The starting design is a 66-residue minibinder that rests two helices against its target, an SRPBCC domain-containing protein from Alphaproteobacteria.

Target: MTTETTLRLERQISLSPEKCFVLWSDPARVADWWGPRDDTGKPFKAHSVDWDVEKGRRWRIGMTAPDGRVFWQEGEFLHIEESRELRFSFRWIDDGGARGPATTVTVKFEADGPGTRLIFIQSGFVDPETRDSHAGGWKECLDRLVLATQYSQEAAT

Starting binder: EKKYTKEEKELYRKALRLAAKRYKKNGKGKGKKSAKGKRFSGWMAYAIIMQLKNKKDLEDFIKELQ

Here is the predicted structure of the unmutated complex.
């Protein structure tokens, strides 16, 4: 994979790697941050989250945009190191049910003092334009995740 | 998986570039204009473009973005 077809994002999170991993491993938590915002700031809503983090299991997420459009994504969990790394395949499903091209997402949870340096990598895009469109969406998803952690007193208890 | 012609691939790439420019322009905090100008933020542009099935639909979408 070349850097031209790979995206990489980082976020500093003020939760331990174990607590940060729960944001990715618990489907109720994933439902709270998965999805970008539209140009008015309104978030997509993950209306269906089939997300059971276990090697070899398939996952599927359905989202509704604020304008009512529905989008589907799916993949398979490829590698799980509790509190350290999550890797899964990722593809879009079109409105006729056909599967788009697969990519691979790797999420690393590196300890950074009491917090976590979250490293998000998605590789295997067919071209840089496709990568750039996904980077925009993931930046917004990860911003939603970070905001949730900054006010997640419930998650800390 | 459908194989795309060289021309179709270039049209897909052009559509993605135009959508990204439009998203960035409005996403800098100055985009409180019409809702029509920003329907393609984030993953939405890719998901819509992926569903376009032929050259004409791609060309029509590109015209909307320009």
């Amino acid at each position: 994979m070349t850097t031209e077809t790979t995206l990489r994002l980082e976020r500093q999170i003020s939760l331990s790697p174990e607590k940060c991993f729960v944001l990715w491993s618990d489907p109720a938590r994933v439902a709270d941050w998965w999805g970008p915002r539209d140009d008015t700031g309104k978030p997509f809503k993950a209306h269906s989250v089939d997300w059971d983090v276990e090697k070899g299991r398939r996952w599927r997420i359905g989202m509704t945009a604020p304008d009512g459009r529905v989008f589907w994504q799916e993949g398979e969990f490829l590698h799980i190191e509790e509190s350290r790394e999550l890797r899964f395949s990722f593809r879009w499903i079109d409105d006729g049910g056909a599967r788009g091209p697969a990519t691979t997402v790797t999420v690393k949870f590196e300890a950074d003092g009491p917090g976590t340096r979250l490293i998000f990598i998605q590789s295997g895009f067919v071209d840089p334009e496709t990568r750039d469109s996904h980077a925009g969406g993931w930046k917004e998803c990860l911003d939603r995740l970070v905001l949730a952690t900054q006010y997640s007193q419930e998650a800390a208890t | 998986e459908k194989k795309y012609t060289k021309e179709e691939k270039e049209l897909y790439r052009k559509a993605l570039r135009l959508a990204a420019k439009r998203y960035k322009k409005n996403g800098k905090g100055k985009g409180k204009k019409s809702a029509k100008g920003k329907r393609f933020s984030g993953w939405m542009a890719y998901a819509i473009i992926m569903q376009l099935k032929n050259k004409k639909d791609l060309e029509d979408f590109i015209k909307e973005l320009q």

On the binder's second helix, Trp43 sits in a pocket whose lining includes target Pro36, Met63, Trp92, His134 and Trp138. Binder Tyr46, Ala47 and Met50 gather around target Trp92, and Gln51 meets target Asp94 and Asp95. On the first helix, Arg13 and Arg17 form salt bridges with target Asp127 and Glu129, respectively. All structures and binding effects here are a model's predictions, presumably sensible but not measured.

Each step mutates the binder and is compared with the parent sequence, the best design up to that point.

## Step 1

Q: What does Met50Gln, on the second helix, do?

A: It is predicted to be tolerated, and the parent sequence stays. Methionine lies against target Trp92 and Asp94, while the more polar glutamine finds no lasting partner. Those contacts apparently contribute little.

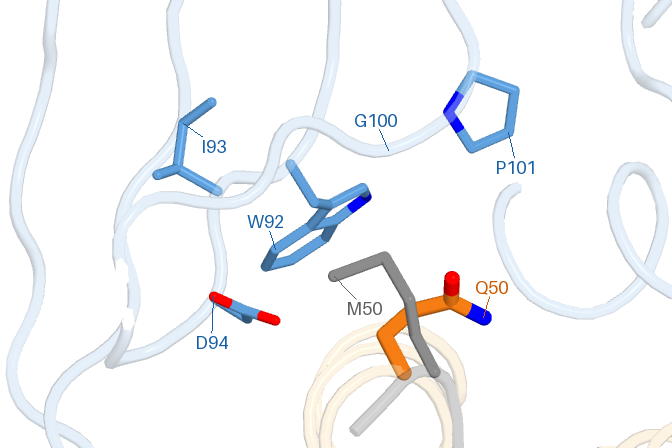
Met50Gln near target Trp92 and Asp94, with the old side chain gray, the new one orange and target residues blue. Only one of the repeated predictions is pictured each time, with dashes for its possible hydrogen bonds; the text follows the consensus of the predictions, so the two can differ.

## Step 2

Q: How does Ala35Ser + Lys38Leu + Tyr46Asp + Met50Glu, spanning the connecting loop and second helix, fare?

A: Computed binding goes down, and the set is dropped. The loop residues had no regular contacts, but Tyr46 touched target Trp92, Thr130 and His134. The variant cannot be placed reliably. Losing that ring and adding acids near target Asp94 could both hurt, though neither is tested alone.

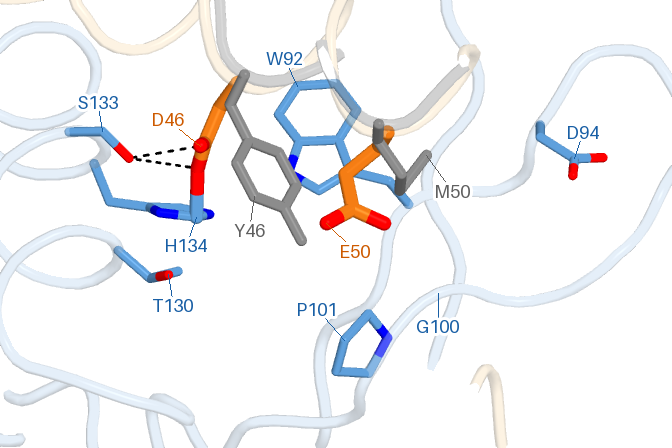
Tyr46Asp and Met50Glu with target Trp92, Asp94, Thr130 and His134.

## Step 3

Q: What follows from Ala47Phe on the second helix?

A: It is predicted to improve binding and enters the parent sequence. Phenylalanine keeps alanine's contacts with target Phe71 and Trp92 and also reaches Arg69, probably filling aromatic-lined space that a methyl group leaves open. Elsewhere, binder Arg13 gains a salt bridge to target Glu129, and Gln51 a hydrogen bond to the backbone of target Asp95.

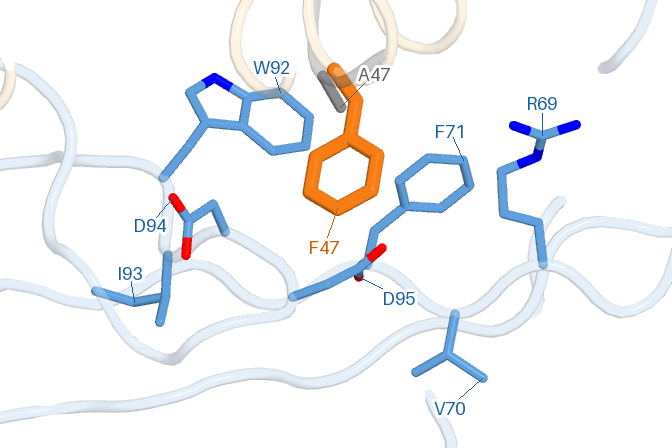
Ala47Phe beside target Arg69, Phe71 and Trp92.

## Step 4

Q: What about Tyr12Phe + Ser41Pro + Tyr46Arg + Phe47Trp, across both helices and the loop?

A: The set is predicted to be highly damaging and is discarded. Tyr12 and Ser41 only grazed the target, whereas Tyr46 and Phe47 both leaned on target Trp92. With no dependable model of the complex, a charge at 46, extra bulk at 47 and a rigid proline at 41 all remain suspects.

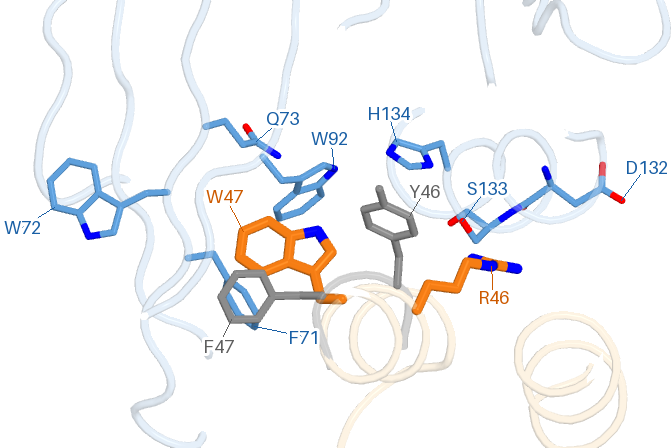
Phe47Trp and Tyr46Arg, laid onto the parent sequence's pose, with target Phe71, Trp92 and His134.

## Step 5

Q: What is the effect of Gln51Thr at the end of the second helix?

A: It is predicted to impair binding, so glutamine stays. Gln51 contacted target Asp94 and Asp95 and hydrogen-bonded to the latter's backbone. Threonine branches close to the main chain and may suit this helix end poorly, but the variant's position is too uncertain to tell.

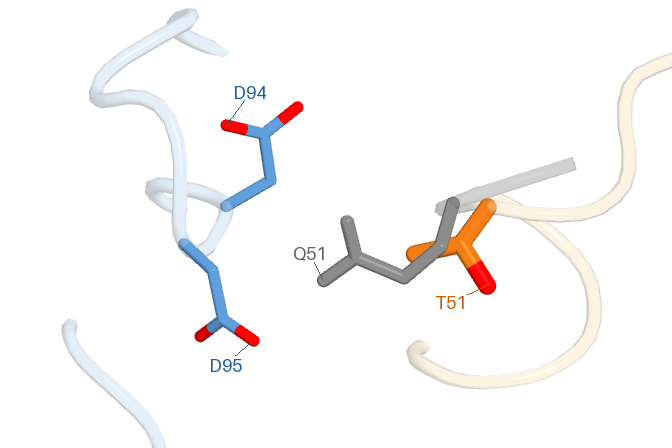
Gln51Thr next to target Asp94 and Asp95.

## Step 6

Q: How does Tyr23Arg + Trp43Phe + Tyr46Met + Gln51Glu, on the two helices, compare?

A: Computed binding falls sharply, no clear pose emerges, and the parent sequence stands. Tyr23 only brushed target Glu140, but the other residues filled the pocket, flanked target Trp92 and met target Asp94 and Asp95. Glutamate could be repelled by those aspartates, although this step cannot single out a cause.

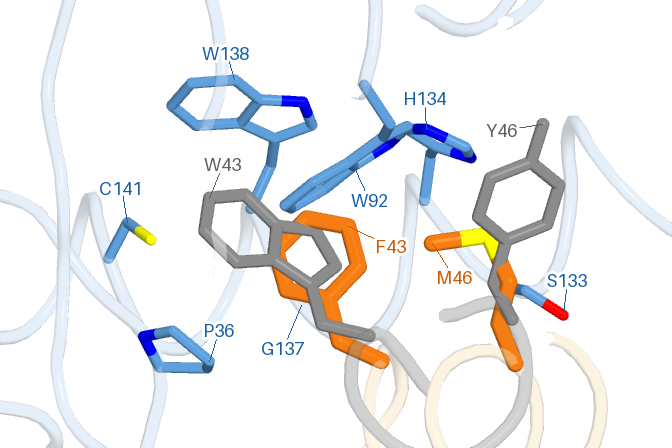
Trp43Phe and Tyr46Met among target Pro36, Trp92, His134 and Trp138.

## Step 7

Q: What happens with Leu16Tyr on the first helix?

A: Binding is predicted to be severely impaired, and leucine is kept. It nestles against target Glu129 and Thr130, where a long, rigid ring may not fit. That is an inference, since the variant has no trustworthy placement.

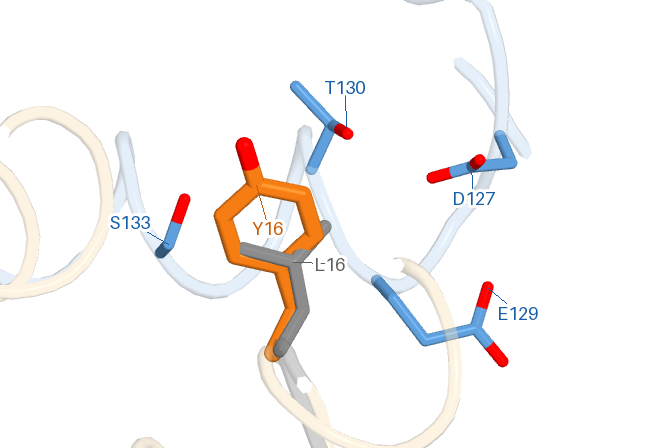
Leu16Tyr facing target Glu129 and Thr130.

## Step 8

Q: What does Tyr23Ser, also on the first helix, do?

A: Computed binding hardly moves, and the mutation is not adopted. Tyrosine's light touch on target Glu140 disappears with the short serine, suggesting that the ring adds little.

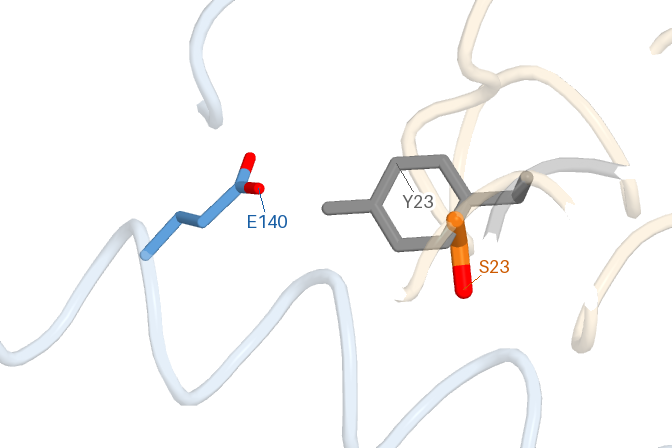
Tyr23Ser near target Glu140.

## Step 9

Q: How does Phe47Tyr, on the second helix, fare?

A: It is predicted to be tolerated without a gain, so phenylalanine remains. Tyrosine still meets target Phe71 and Trp92, trades Arg69 for Asp94 and Asp95, and hydrogen-bonds to Asp95 and the Ile93 backbone. Binder Met50 loses touch with target Asp94. The new bonds may merely repay the cost of taking a hydroxyl out of water.

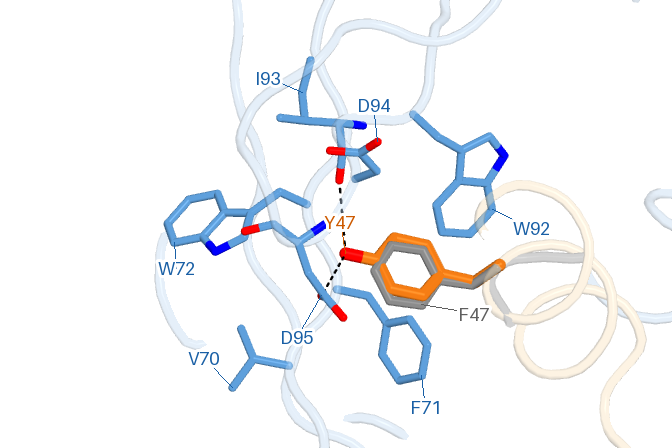
Phe47Tyr with target Phe71, Trp92, Ile93, Asp94 and Asp95.

## Step 10

Q: What comes of Tyr12Asp on the first helix?

A: It is predicted to be damaging and is left behind. Tyrosine only skimmed target Thr130, and the variant's pose is unsettled, so contacts explain little. Aspartate may weaken the helix or be repelled by the acidic target surface nearby.

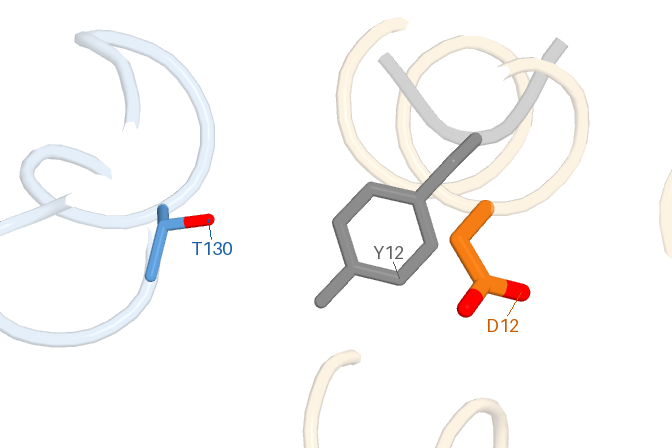
Tyr12Asp near target Thr130.

## Step 11

Q: What is the result of Arg13Glu + Ile48Ala, one on each helix?

A: Computed binding goes down, and neither is kept. Arg13 formed salt bridges with target Asp127 and Glu129, while Ile48 lay against target Arg69. Reversing the charge beside two acids is a plausible cause, but the pose is uncertain and the trimmed isoleucine may matter too.

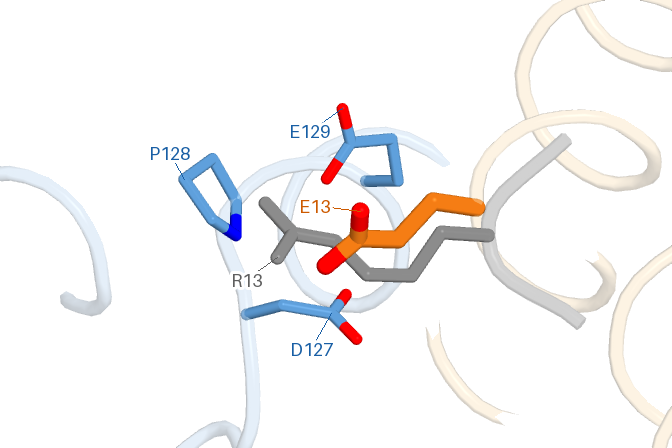
Arg13Glu by target Asp127 and Glu129.

## Step 12

Q: How does Tyr23Arg + Trp43Phe, again one on each helix, compare?

A: The pair is predicted to be highly advantageous, giving a new parent sequence. Arg23 swaps tyrosine's faint contact with target Glu140 for a salt bridge to target Asp39. The binder shifts, and the smaller Phe43 leaves much of tryptophan's pocket, keeping target Pro36 and Gly137 and adding Asp38, Phe44 and Glu140.

Binder Glu1 and Lys2 gain salt bridges to target Arg91 and Asp94, respectively, while Arg13 loses its bridge to target Asp127 and Tyr46 leaves target Trp92 and Thr130. Neither mutation can be credited alone. Both appeared in step 6, so the loss there points to Tyr46Met, Gln51Glu or both.

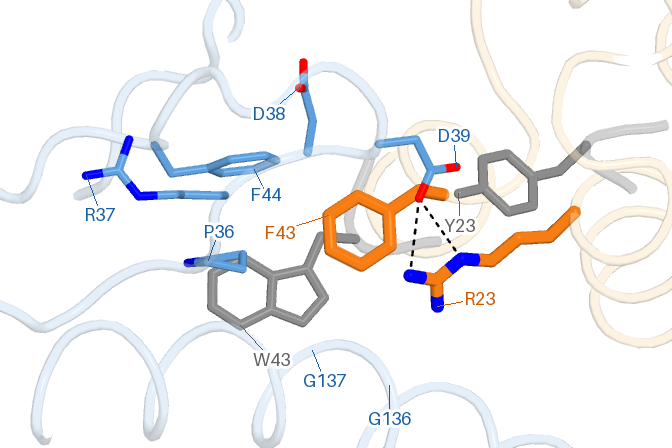
Trp43Phe and Tyr23Arg, with the old binder laid onto the new pose, near target Pro36, Asp38, Asp39 and Phe44.

## Step 13

Q: What does Phe47Tyr + Met50Leu do on the second helix?

A: Computed binding drops steeply, and the pair is rejected. Tyr47 keeps target Phe71 and Trp92 and hydrogen-bonds to Asp95 and the Ile93 backbone, but gives up Pro36, Phe44 and Met63. Residue 50 moves from target Trp92 to Asp94, and the shifted binder loses contacts between its N-terminus and target Arg99 and Pro101. Tyrosine was neutral in step 9, so leucine, the combination or the changed setting may be responsible.

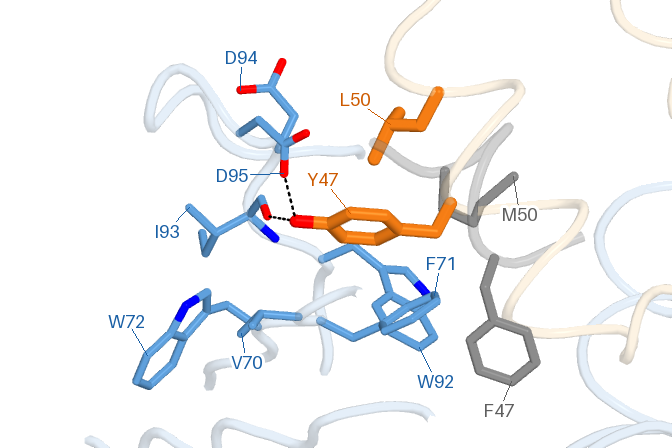
Phe47Tyr and Met50Leu around target Phe71, Trp92, Ile93 and Asp94.

## Step 14

Q: What follows from Met44Glu on the second helix?

A: It is predicted to impair binding and is not retained. Methionine touched target Phe44, Ala65 and Phe71. Of these, glutamate keeps only Phe71, forming a salt bridge with target Arg69 but approaching the like-charged Asp67. The pose moves, and binder Lys38 pairs with that aspartate while N-terminal contacts are lost. In this setting, the new bridges seem not to cover the losses.

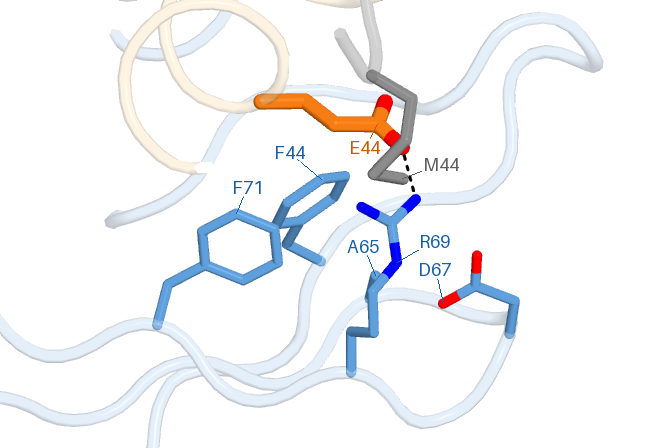
Met44Glu among target Phe44, Ala65, Asp67, Arg69 and Phe71.

## Step 15

Q: What happens with Ala20Arg on the first helix?

A: It is predicted to be strongly damaging, so alanine stays. Alanine had no regular partner, whereas arginine reaches target Asp132. As the binder shifts, Phe43 gains target Trp92, His134 and Trp138, but Lys2 loses its bonds to target Asp94 and Arg99. The long side chain may be pushing the binder into a less favorable position.

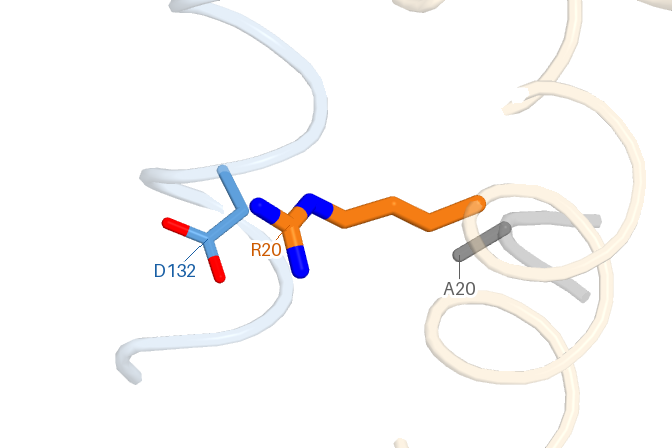
Ala20Arg beside target Asp132.

## Step 16

Q: How does Tyr12Met + Gly27Lys + Ser41Asn + Met44Glu, across both helices and the loop, fare?

A: Computed binding goes up, and all four join the parent sequence. Positions 12 and 27 have no lasting target contact before or after. Where serine just grazed target Asp39, Asn41 rests on target Pro36 and hydrogen-bonds to the Arg37 backbone. Glu44 keeps methionine's contacts with target Phe44 and Phe71, though it lies close to Asp67.

The pose shifts again. Binder Lys38 pairs with target Asp67, Arg13 regains target Asp127, and binder Arg39 hydrogen-bonds through its backbone to target Asp39, which loses its bridge with Arg23. Since Met44Glu alone was unfavorable, its companions probably offset it or change its surroundings. Asn41 is a candidate, but is never tested separately.

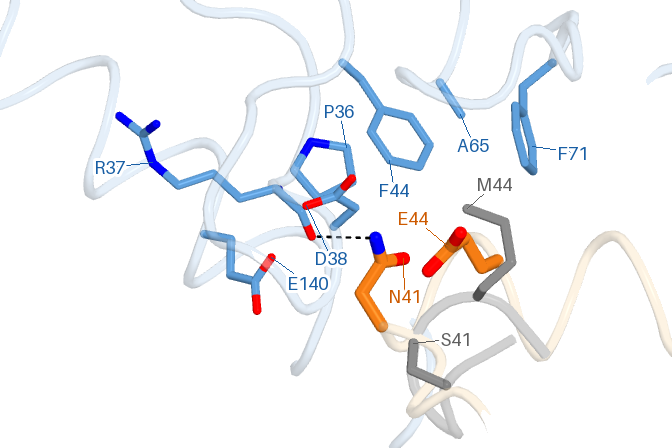
Met44Glu and Ser41Asn with target Pro36, Arg37, Phe44 and Phe71.

## Step 17

Q: What does Gln51Ser do at the end of the second helix?

A: It is predicted to be neutral, and the parent sequence is unchanged. Serine loses the hydrogen bond to the target Asp95 backbone and only brushes Asp94 and Asp95, while binder Phe47 gains contact with Asp95. The bond thus looks dispensable here, so threonine's cost in step 5 may reflect its branching or the earlier setting.

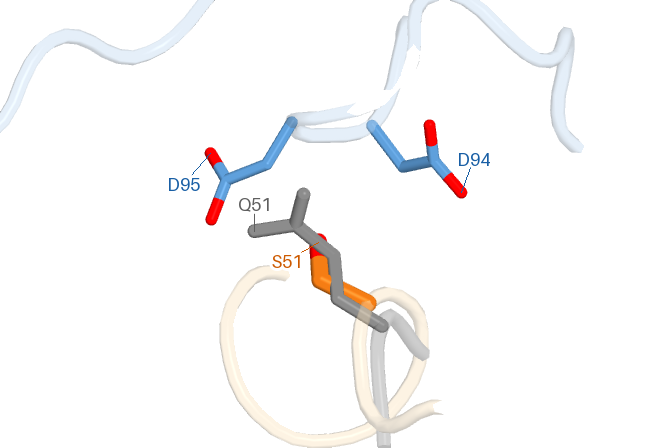
Gln51Ser next to target Asp94 and Asp95.

## Step 18

Q: What about Gln51Ser + Leu52Met, where the second helix turns into a loop?

A: The pair is predicted to be tolerated, with no gain, and is not taken up. Serine again loosens glutamine's hold on target Asp94 and Asp95. Neither leucine nor methionine at 52 engages the target consistently, which fits the unchanged result.

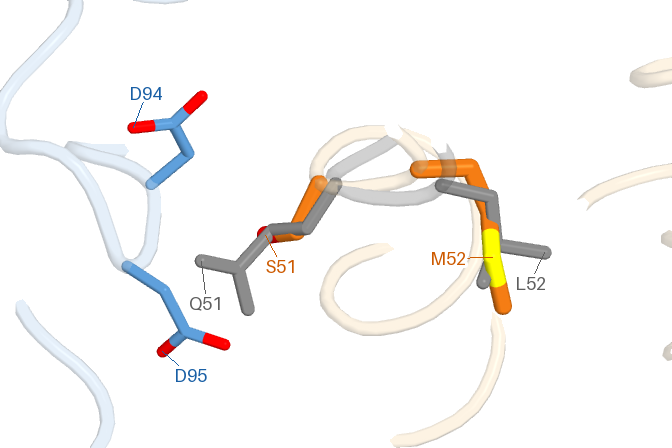
Gln51Ser and Leu52Met near target Asp94 and Asp95.

## What the predictions favor

The best design comes from step 16 and carries Tyr12Met + Tyr23Arg + Gly27Lys + Ser41Asn + Trp43Phe + Met44Glu + Ala47Phe. It is predicted to bind far better than the starting design, with a confidently modelled interface.

Final binder: EKKYTKEEKELMRKALRLAAKRRKKNKKGKGKKSAKGKRFNGFEAYFIIMQLKNKKDLEDFIKELQ

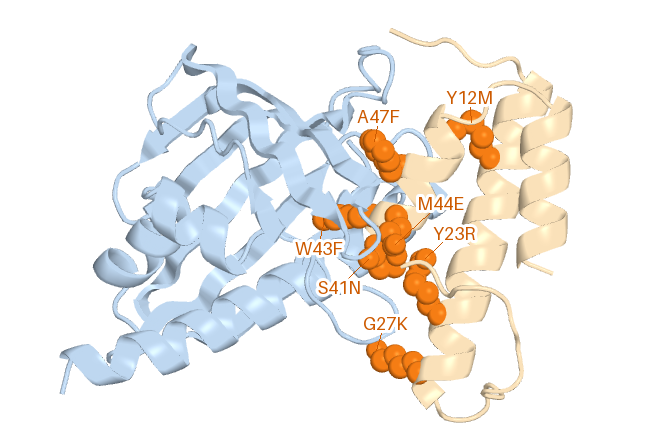
The final complex, with the target pale blue, the binder pale orange and side chains that differ from the start as orange spheres.

The predictions favor an aromatic core on the binder's second helix. Phe43 ends up back in the pocket of target Pro36, Met63, Trp92, His134 and Trp138. Tyr46 covers target Trp92, Thr130 and His134, and every set that replaced it fared worse. Phe47, against target Phe71 and Trp92, provides the only gain traced to a single mutation.

Around that core, the models favor positive residues facing the target's acids: Arg13 and Arg17 at target Asp127 and Glu129, and Lys38 at target Asp67. They also favor leucine at binder position 16 and a small residue at 20. Asn41 supplies a hydrogen bond to a target loop, while Glu44 is supported only in combination. Glutamine at 50 and serine at 51 are each tolerated where tried.

The predictions argue against added bulk at 16 or 20, threonine at 51 and aspartate at 12. Less certainly, because those mutations came in groups, they also argue against acids at 13, 46, 50 and 51, on a face that meets an already acidic target.